Researcher: The target is deoxyuridine 5'-triphosphate nucleotidohydrolase (dUTPase) from Hepatospora eriocheir, or possibly one domain of it. Enzymes of this family break down dUTP, which helps keep uracil out of DNA. The binder is a 63-residue miniprotein.
Target sequence: MNKPTITFTKLHKDAVIPKLYTEGAAGYDLTILEPLNISPNQFARITTGLKCELPSNLFGFITERSGFSIKTGLEIFGNVENGKEVIIYLKNISKVAVEYPSLTRIAQLIFLIRKKLQ
Starting binder: DIEELKRRLVKTLRRDFKIKGKINLELLRNTPFYYRFRMETNGRTYLVYIQKPTKDVVVIPQN

Folding the sequences together gives this model.
Amino acid sequence: MNKPTITFTKLHKDAVIPKLYTEGAAGYDLTILEPLNISPNQFARITTGLKCELPSNLFGFITERSGFSIKTGLEIFGNVENGKEVIIYLKNISKVAVEYPSLTRIAQLIFLIRKKLQ
Amino acid sequence: DIEELKRRLVKTLRRDFKIKGKINLELLRNTPFYYRFRMETNGRTYLVYIQKPTKDVVVIPQN
Repeated sequence: MNKPTITFTKLHKDAVIPKLYTEGAAGYDLTILEPLNISPNQFARITTGLKCELPSNLFGFITERSGFSIKTGLEIFGNVENGKEVIIYLKNISKVAVEYPSLTRIAQLIFLIRKKLQ
Repeated sequence: DIEELKRRLVKTLRRDFKIKGKINLELLRNTPFYYRFRMETNGRTYLVYIQKPTKDVVVIPQN
């Protein structure tokens, strides 16, 4: 292998492989397998149905999708390590219940070189 | 102590992200999973995270 690659593997038949369509620092859009319904202050652990293989010097950082003024009311977090399932953690920090259909792109995944707080 | 955290973060930003010049940091979020700061430096704005479980530092430009 002449260069490191990032590879996604489906753990569920309905999982969606993220597109490498986004250029620059935007990364990959992550989709949910099942409809999401989350009440105010509710915490959720959401699988994407994907496993990720990545070079040992990288990790995945899951955060909010950028670029739009649309308020989601969701605080989004997650880490992806080599060979691990891609899991989105989120909390509804708004005062209203939020609902999204299956296959909604609700987060982004950015791959980064590890730098630790000194 | 947030001020000590900022000092450690500045050291990381200078050493590992090669940021020179004045750094202004404003804490935006402190959650069980991360700290999120706004950083302003050299006329640019960034979001900076410190992940609590791993101590990974993430810098995202706000262009």
What does the site look like?

Modeller: It has two parts. One is a strand surface rich in aromatic residues, Phe43, Phe59, Phe61, Phe77 and Tyr89, with Glu75 and Lys91 among them. The other is the chain's end, Arg114 to Gln118, which offers positive charge, the greasy Leu117 and an exposed backbone. The binder's helix lies along that end, its last strand pairs with it, and its other strands cover the aromatics. Nobody has measured binding here: both the structures and the effects described are a prediction model's output.

Researcher: The first trial makes two replacements in the helix, Lys11 to Thr and Thr12 to Ser. Lys11 hardly reaches the target's Gln118, while Thr12 hydrogen-bonds to it through its own backbone and also, by its side chain, to Gln118's backbone. Is the pair deleterious to binding of the target?

Modeller: No, it is predicted to be neutral, so the starting design remains the reference. Thr11 now packs against Gln118, and binder Arg15 gains a hydrogen bond to it. Ser12 keeps the side-chain hydrogen bond but loses the backbone one. Serine retains threonine's hydroxyl, which probably helps explain the small effect.

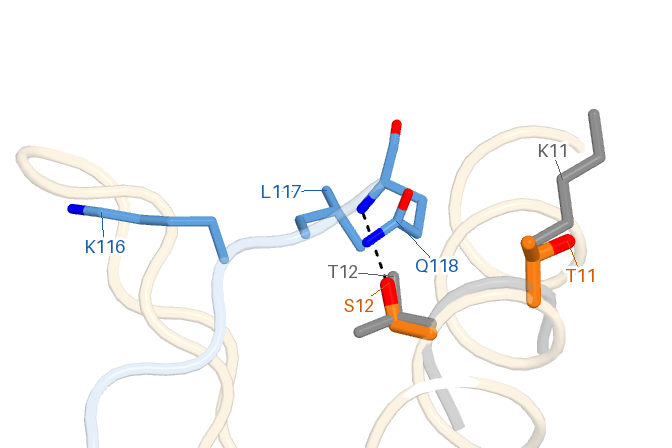
Binder Lys11 to Thr and Thr12 to Ser, with old side chains gray, new ones orange and the target's Lys116, Leu117 and Gln118 blue. Here and below, any dashes link polar atoms that lie close in one sampled model; the text follows the consensus of the predictions, so the two can differ.

Researcher: The next trial combines Thr12 to Phe, Phe33 to Tyr and Gln51 to Tyr. Thr12 has the Gln118 hydrogen bonds just described, Phe33 packs on the target's Phe43 and Phe77, and Gln51 packs on Phe61 and hydrogen-bonds to Asn79. In which direction does the trio push binding?

Modeller: Downward, by prediction; the reference stays. Phe12 lies against the target's Lys115, Lys116 and Leu117 but has lost both hydrogen bonds to Gln118. Tyr33 keeps only Phe77. Tyr51 holds its Asn79 hydrogen bond and spreads over Phe59, Phe61 and Gly78. Phenylalanine has no polar group to replace threonine's hydroxyl, a possible cause, though the trial cannot separate the three.

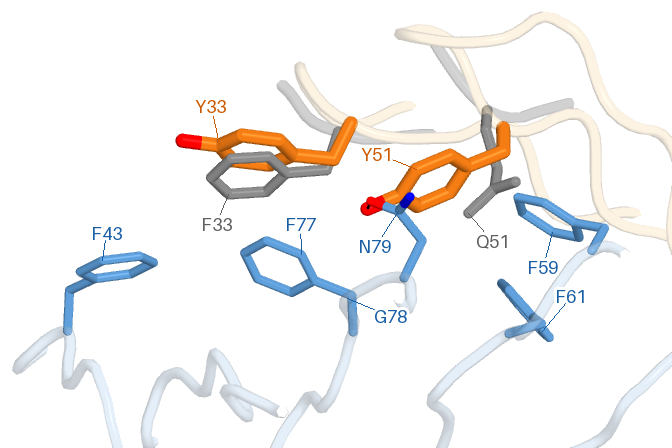
Binder Gln51 to Tyr and Phe33 to Tyr, near the target's Phe43, Phe59, Phe61, Phe77, Gly78 and Asn79.

Researcher: Now Asp16 to Glu, Glu26 to Lys and Gln51 to Tyr, again on the starting design. Asp16 packs on the target's Lys115, Glu26 has no steady contact, and Gln51 touches Phe61 and Asn79. In terms of binding, is this variant an improvement or a regression over the reference?

Modeller: An improvement, the model predicts, and all three replacements carry forward in the new reference. Glu16 forms a salt bridge with Lys115 and a hydrogen bond with Gln118. Lys26 still touches nothing steadily. Tyr51 packs on Phe59, Gly78 and Asn79, without the old hydrogen bond. The longer acid's reach to a lysine is a plausible contributor, but the credit remains shared.

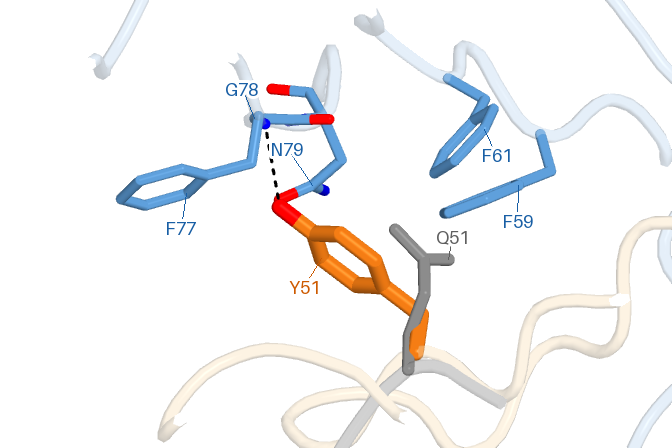
Binder Gln51 to Tyr, near the target's Phe59, Phe61, Phe77, Gly78 and Asn79.

Researcher: Next, Leu5 to Ile with Glu16 to Gln. Leu5 only grazes the target's Leu117; Glu16 has the Lys115 salt bridge and the Gln118 hydrogen bond. Is this pair deleterious?

Modeller: No, it comes out neutral in the prediction, and the reference is unchanged. Ile5 still only grazes Leu117. Gln16 packs on Lys115 and Gln118, and its side chain hydrogen-bonds to the backbone of Lys116. Glutamine is uncharged, so the salt bridge goes, but the new polar contact may make up for it.

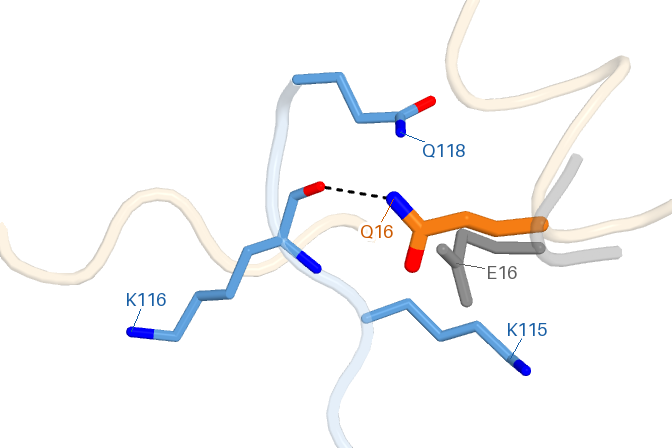
Binder Glu16 to Gln, near the target's Lys115, Lys116 and Gln118.

Researcher: What of Phe17 to Asn with Arg36 to Lys? Phe17 packs on the target's Lys115, and Arg36 forms a salt bridge with Glu64. Which way does binding move?

Modeller: Down, according to the model, so neither is kept. Asn17 scarcely meets Lys115, whereas Lys36 preserves the salt bridge with Glu64. Binder Glu16 also loses its salt bridge with Lys115, gaining a backbone hydrogen bond there instead. Asparagine's smaller, polar side chain covers less of Lys115, which may account for some of the loss, but the pair is not separated.

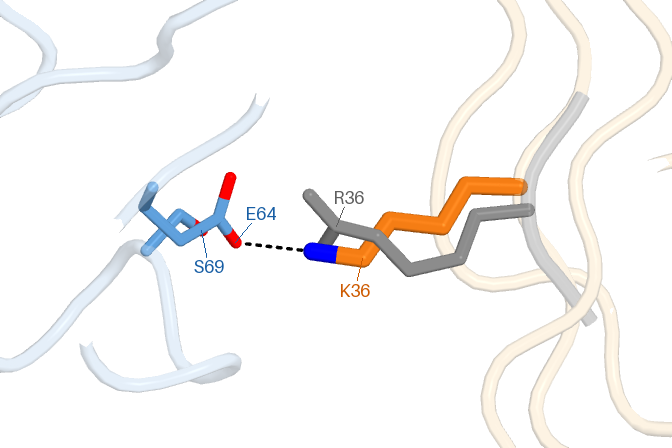
Binder Arg36 to Lys, near the target's Glu64 and Ser69.

Researcher: A single replacement now, Tyr49 to Gly. Tyr49 packs on the target's Phe61 and hydrogen-bonds to Thr63. Is the variant an improvement or a regression?

Modeller: A predicted improvement, and since nothing else changes, it belongs to this replacement. Gly49 joins the reference. It has only a glancing contact with Phe77. Elsewhere, binder Arg29 now packs on Lys91 despite the like charges, and Thr31 packs on Phe43. Phe33 loses Phe77, Tyr34 its hydrogen bond to Glu75, and Tyr51 its packing on Phe59. This list does not explain a gain; perhaps removing a bulky side chain lets its neighbours resettle.

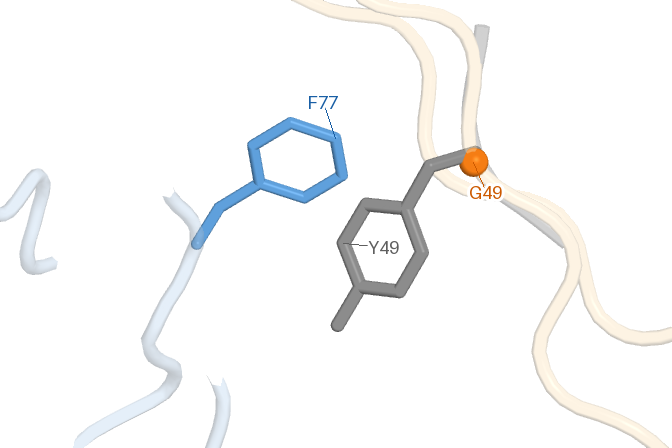
Binder Tyr49 to Gly, with the old binder laid onto the new pose, near the target's Phe77.

Researcher: Then Leu9 to Phe, Tyr35 to Arg and Val57 to Leu. Leu9 packs on the target's Leu117, Tyr35 barely meets Phe77, and Val57 pairs backbone to backbone with Lys115 while packing on Lys116 and Leu117. Is the trio deleterious?

Modeller: Yes, strongly so in the prediction, and the reference stands. Yet Phe9 still packs on Leu117, and Leu57 keeps its backbone pairing, packing on Lys115 and Leu117. Arg35 has no steady contact. Binder Glu16 loses its hydrogen bond to Gln118, and Arg29 its packing on Lys91. These changes look too modest to explain so large a fall.

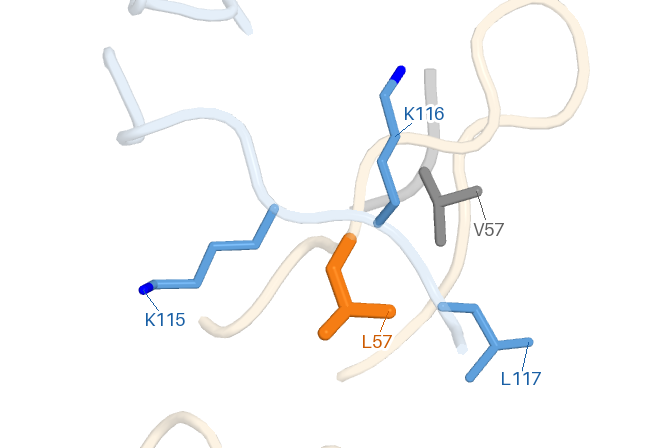
Binder Val57 to Leu, near the target's Lys115, Lys116 and Leu117.

Researcher: Next come Arg8 to Phe and Tyr34 to Arg. Arg8 packs on the target's Leu117 and its side chain hydrogen-bonds to the backbone of Gln118; Tyr34 packs on Phe43, Phe77 and Tyr89. In which direction does binding go?

Modeller: Sharply downward, the model expects; both are dropped. Phe8 hardly touches Leu117 or Gln118. Arg34 packs on Phe61 and Phe77 and hydrogen-bonds to the backbone of Ile76, but leaves Phe43 and Tyr89. Phenylalanine cannot supply arginine's side-chain hydrogen bond, which is one likely cost, though not separable from the change at 34.

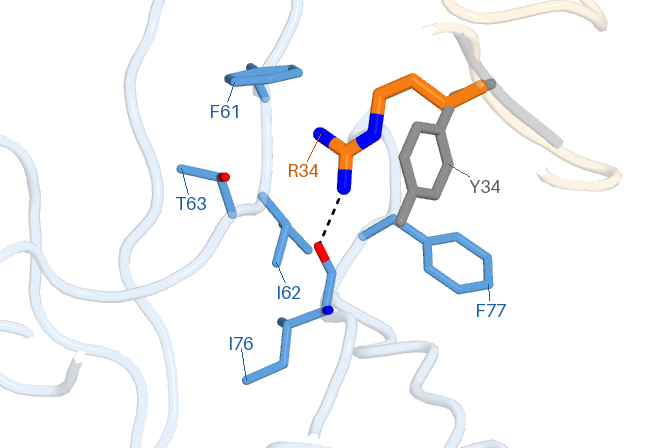
Binder Tyr34 to Arg, with the old binder laid onto the new pose, near the target's Phe61, Ile62, Thr63, Ile76 and Phe77.

Researcher: Glu16 to Asp with Leu47 to Gln. Glu16 holds the target's Lys115 and Gln118 as before, and Leu47 packs on Phe61. Improvement or regression?

Modeller: A regression, as predicted, and the reference does not change. Asp16 still packs on Lys115 but loses the salt bridge and the hydrogen bond to Gln118. Gln47 has no steady contact. Binder Tyr34 regains a hydrogen bond to Glu75 but leaves Phe43 and Tyr89. Aspartate's shorter side chain probably matters, alongside the lost greasy contact at 47.

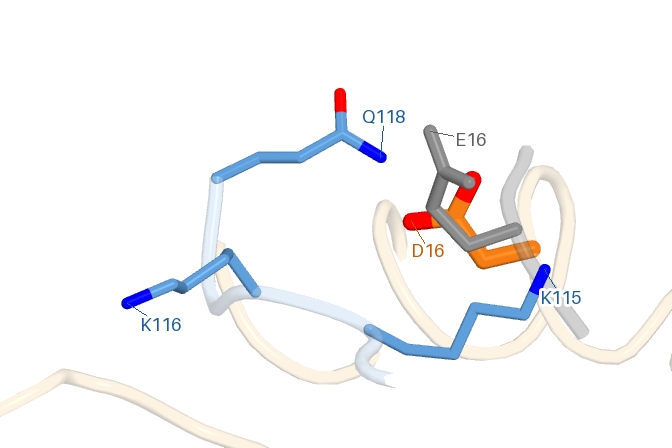
Binder Glu16 to Asp, near the target's Lys115, Lys116 and Gln118.

Researcher: Phe33 to Tyr with Asp56 to Glu. In the present reference, Phe33 packs on the target's Phe43 and Tyr89. Asp56 packs on Phe59, has a salt bridge with Arg114 and a hydrogen bond to Asn79, and sits near the like-charged Glu81. Is this pair deleterious?

Modeller: Yes, it is predicted to weaken binding, and neither is adopted. Tyr33 keeps Tyr89 but not Phe43. Glu56 bridges to both Arg114 and Lys116, yet loses the hydrogen bond to Asn79 and stays near Glu81. That lost hydrogen bond may outweigh the extra salt bridge, but Tyr33 could share the blame.

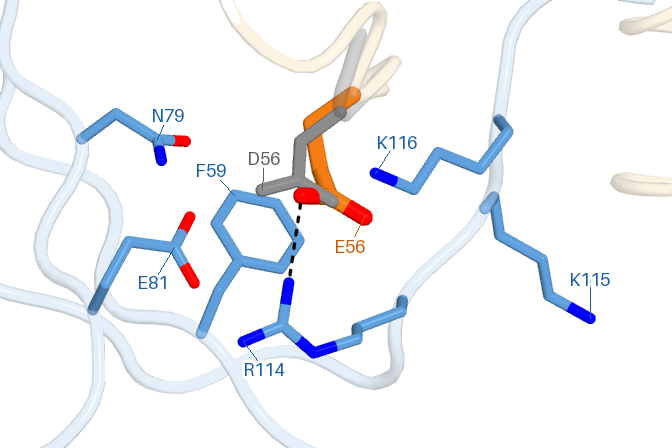
Binder Asp56 to Glu, near the target's Phe59, Asn79, Glu81, Arg114, Lys115 and Lys116.

Researcher: So take Phe33 to Tyr alone, starting from the same contacts with the target's Phe43 and Tyr89. Which way does it push binding?

Modeller: Nowhere much; the prediction is level, and the reference keeps Phe33. Tyr33 packs on Phe43, Arg45 and Tyr89, and binder Tyr51 gains a hydrogen bond to Tyr89. Both residues are aromatic, which fits the tolerance. It also suggests that the previous loss comes from Glu56 or from the combination, not from Tyr33 by itself.

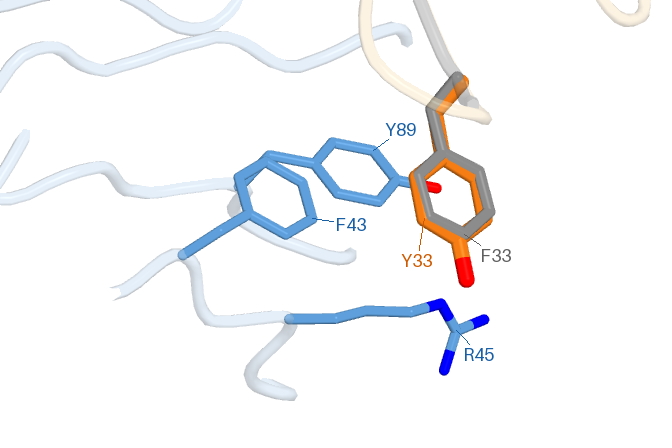
Binder Phe33 to Tyr, near the target's Phe43, Arg45 and Tyr89.

Researcher: Arg15 to Asn with Val58 to Ala. Arg15 barely meets the target's Gln118, and Val58 packs on Phe61 and Leu112. How does this variant compare with the reference?

Modeller: It is a predicted improvement, and both replacements enter the reference. Asn15 hydrogen-bonds to Gln118. Ala58 packs on Phe59 and Phe61, while binder Ile60 takes up packing on Leu112 and Arg8 on Gln118. The new polar contact at 15 and the smaller side chain at 58 may both help; the trial does not divide the gain.

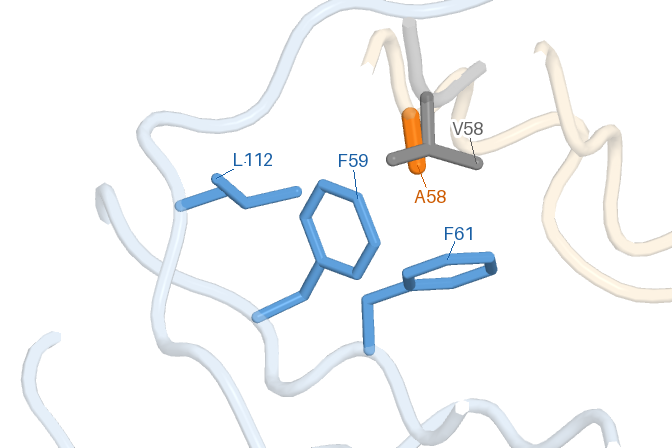
Binder Val58 to Ala, near the target's Phe59, Phe61 and Leu112.

Researcher: Now Arg8 to Ile and Ala58 to Phe. Arg8 packs on the target's Leu117 and Gln118 and hydrogen-bonds to Gln118's backbone; Ala58 packs on Phe59 and Phe61. Is the pair deleterious?

Modeller: Yes, by a wide margin in the prediction, so the reference holds. Ile8 keeps only Leu117. Phe58 packs on Phe61 and Leu112 but leaves Phe59. Binder Asn15 loses its hydrogen bond to Gln118, Arg29 its contact with Lys91 and Thr31 its contact with Phe43. Such spread-out losses hint that the large Phe58 disturbs the fit, though Ile8 also gives up a hydrogen bond.

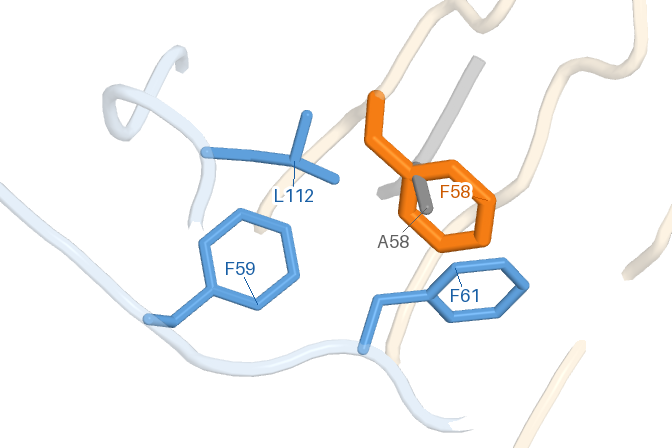
Binder Ala58 to Phe, near the target's Phe59, Phe61 and Leu112.

Researcher: Lys55 to Met, on its own. Lys55 pairs backbone to backbone with the target's Leu117 and packs on it. Which direction?

Modeller: Neither; binding is predicted to stay put, and the reference retains Lys55. Met55 keeps both the pairing and the packing, while binder Ile50 loses its contact with Leu117. The backbone contact does not depend on lysine's charge, which likely explains the tolerance.

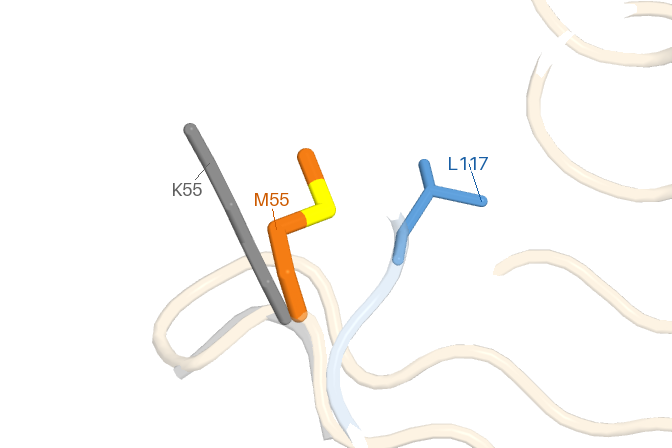
Binder Lys55 to Met, near the target's Leu117.

Researcher: Arg8 to Val, Asp56 to His and Val57 to Gln together. Arg8 has its Leu117 and Gln118 contacts; Asp56 packs on the target's Phe59, hydrogen-bonds to Asn79 and bridges to Arg114; Val57 pairs with Lys115 and packs on Lys116 and Leu117. Improvement or regression?

Modeller: A large regression, by prediction, and none is kept. The model finds no placement it can trust, so there are no new contacts to interpret. Valine cannot replace arginine's hydrogen bond, nor histidine aspartate's negative charge; either could contribute.

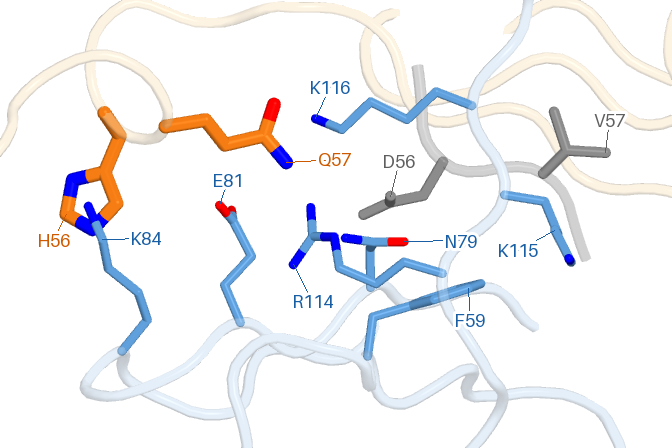
Binder Val57 to Gln and Asp56 to His, with the variant laid onto the earlier design's pose, near the target's Phe59, Asn79, Glu81, Lys84, Arg114, Lys115 and Lys116.

Researcher: And Arg29 to Phe, Ala58 to Gly and Ile60 to Ala? Arg29 packs on the target's Glu75 and Lys91 and bridges to Glu75, Ala58 packs on Phe59 and Phe61, and Ile60 packs on Phe61 and Leu112. Is the trio deleterious?

Modeller: Yes, severely, in the model's estimate; the reference survives. Again the binder has no dependable placement, so its contacts cannot be read. The trio removes a charge partner for Glu75 and trims greasy surface at 58 and 60, any of which may matter.

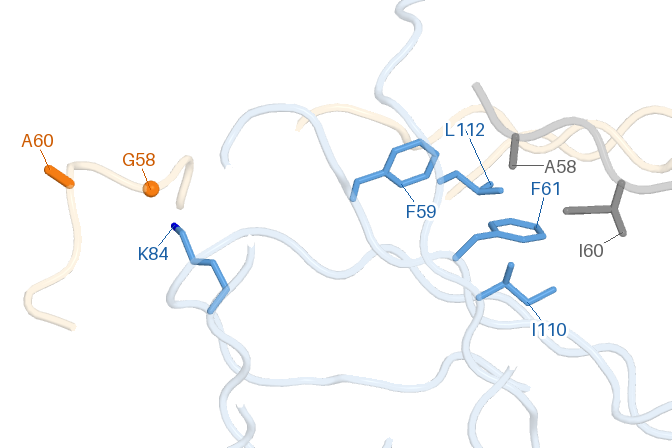
Binder Ile60 to Ala and Ala58 to Gly, with the variant laid onto the earlier design's pose, near the target's Phe59, Phe61, Lys84, Ile110 and Leu112.

Researcher: Which design stands as the best overall?

Modeller: The one carrying Asn15, Glu16, Lys26, Gly49, Tyr51 and Ala58. It is predicted to bind far better than the starting design.
Best design: DIEELKRRLVKTLRNEFKIKGKINLKLLRNTPFYYRFRMETNGRTYLVGIYKPTKDVAVIPQN

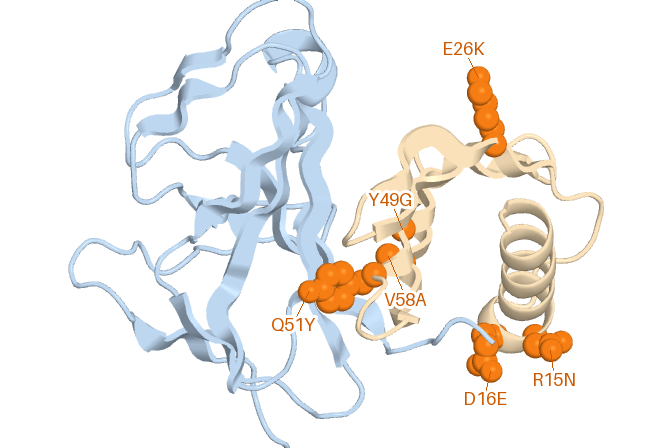
The whole complex, with the target pale blue, the binder pale orange and the side chains that differ from the start shown as orange spheres.

Researcher: What, then, does this target want from a binder?

Modeller: At the target's chain end, the predictions favor a helix with polar reach and some greasy packing. Arg8 looks worth keeping: Phe, Ile and Val there all appear in sharply weaker variants, though never alone. Position 12 accepts Thr or Ser, both able to hydrogen-bond to Gln118's backbone. Position 16 suits Glu, with Gln about level; Asp does less well, always in company. Leu9 and Phe17 supply packing on Leu117 and Lys115.

In the last strand, Asp56 answers Arg114 and Asn79, and both Glu and His appear in weaker variants. Val57 is best left alone, since Leu and Gln both come with large losses. Position 55 tolerates Lys or Met because its backbone does the pairing. Position 58 seems to want a small greasy residue: Ala arrives with a gain, while Phe and Gly accompany steep falls.

Against the aromatic strands, position 33 takes Phe or Tyr, and Tyr34, Leu47 and Ile60 provide packing worth preserving. Arg29 pairs with Glu75. Gly49 is the clearest single gain, a reminder that filling every space is not always favored. Tyr51 is carried in the best design, but it appears in both a weaker and a stronger variant, so its own value is open.

What the predictions advise against is swapping Arg8 for a greasy residue, losing the negative charge at 56, or crowding position 58.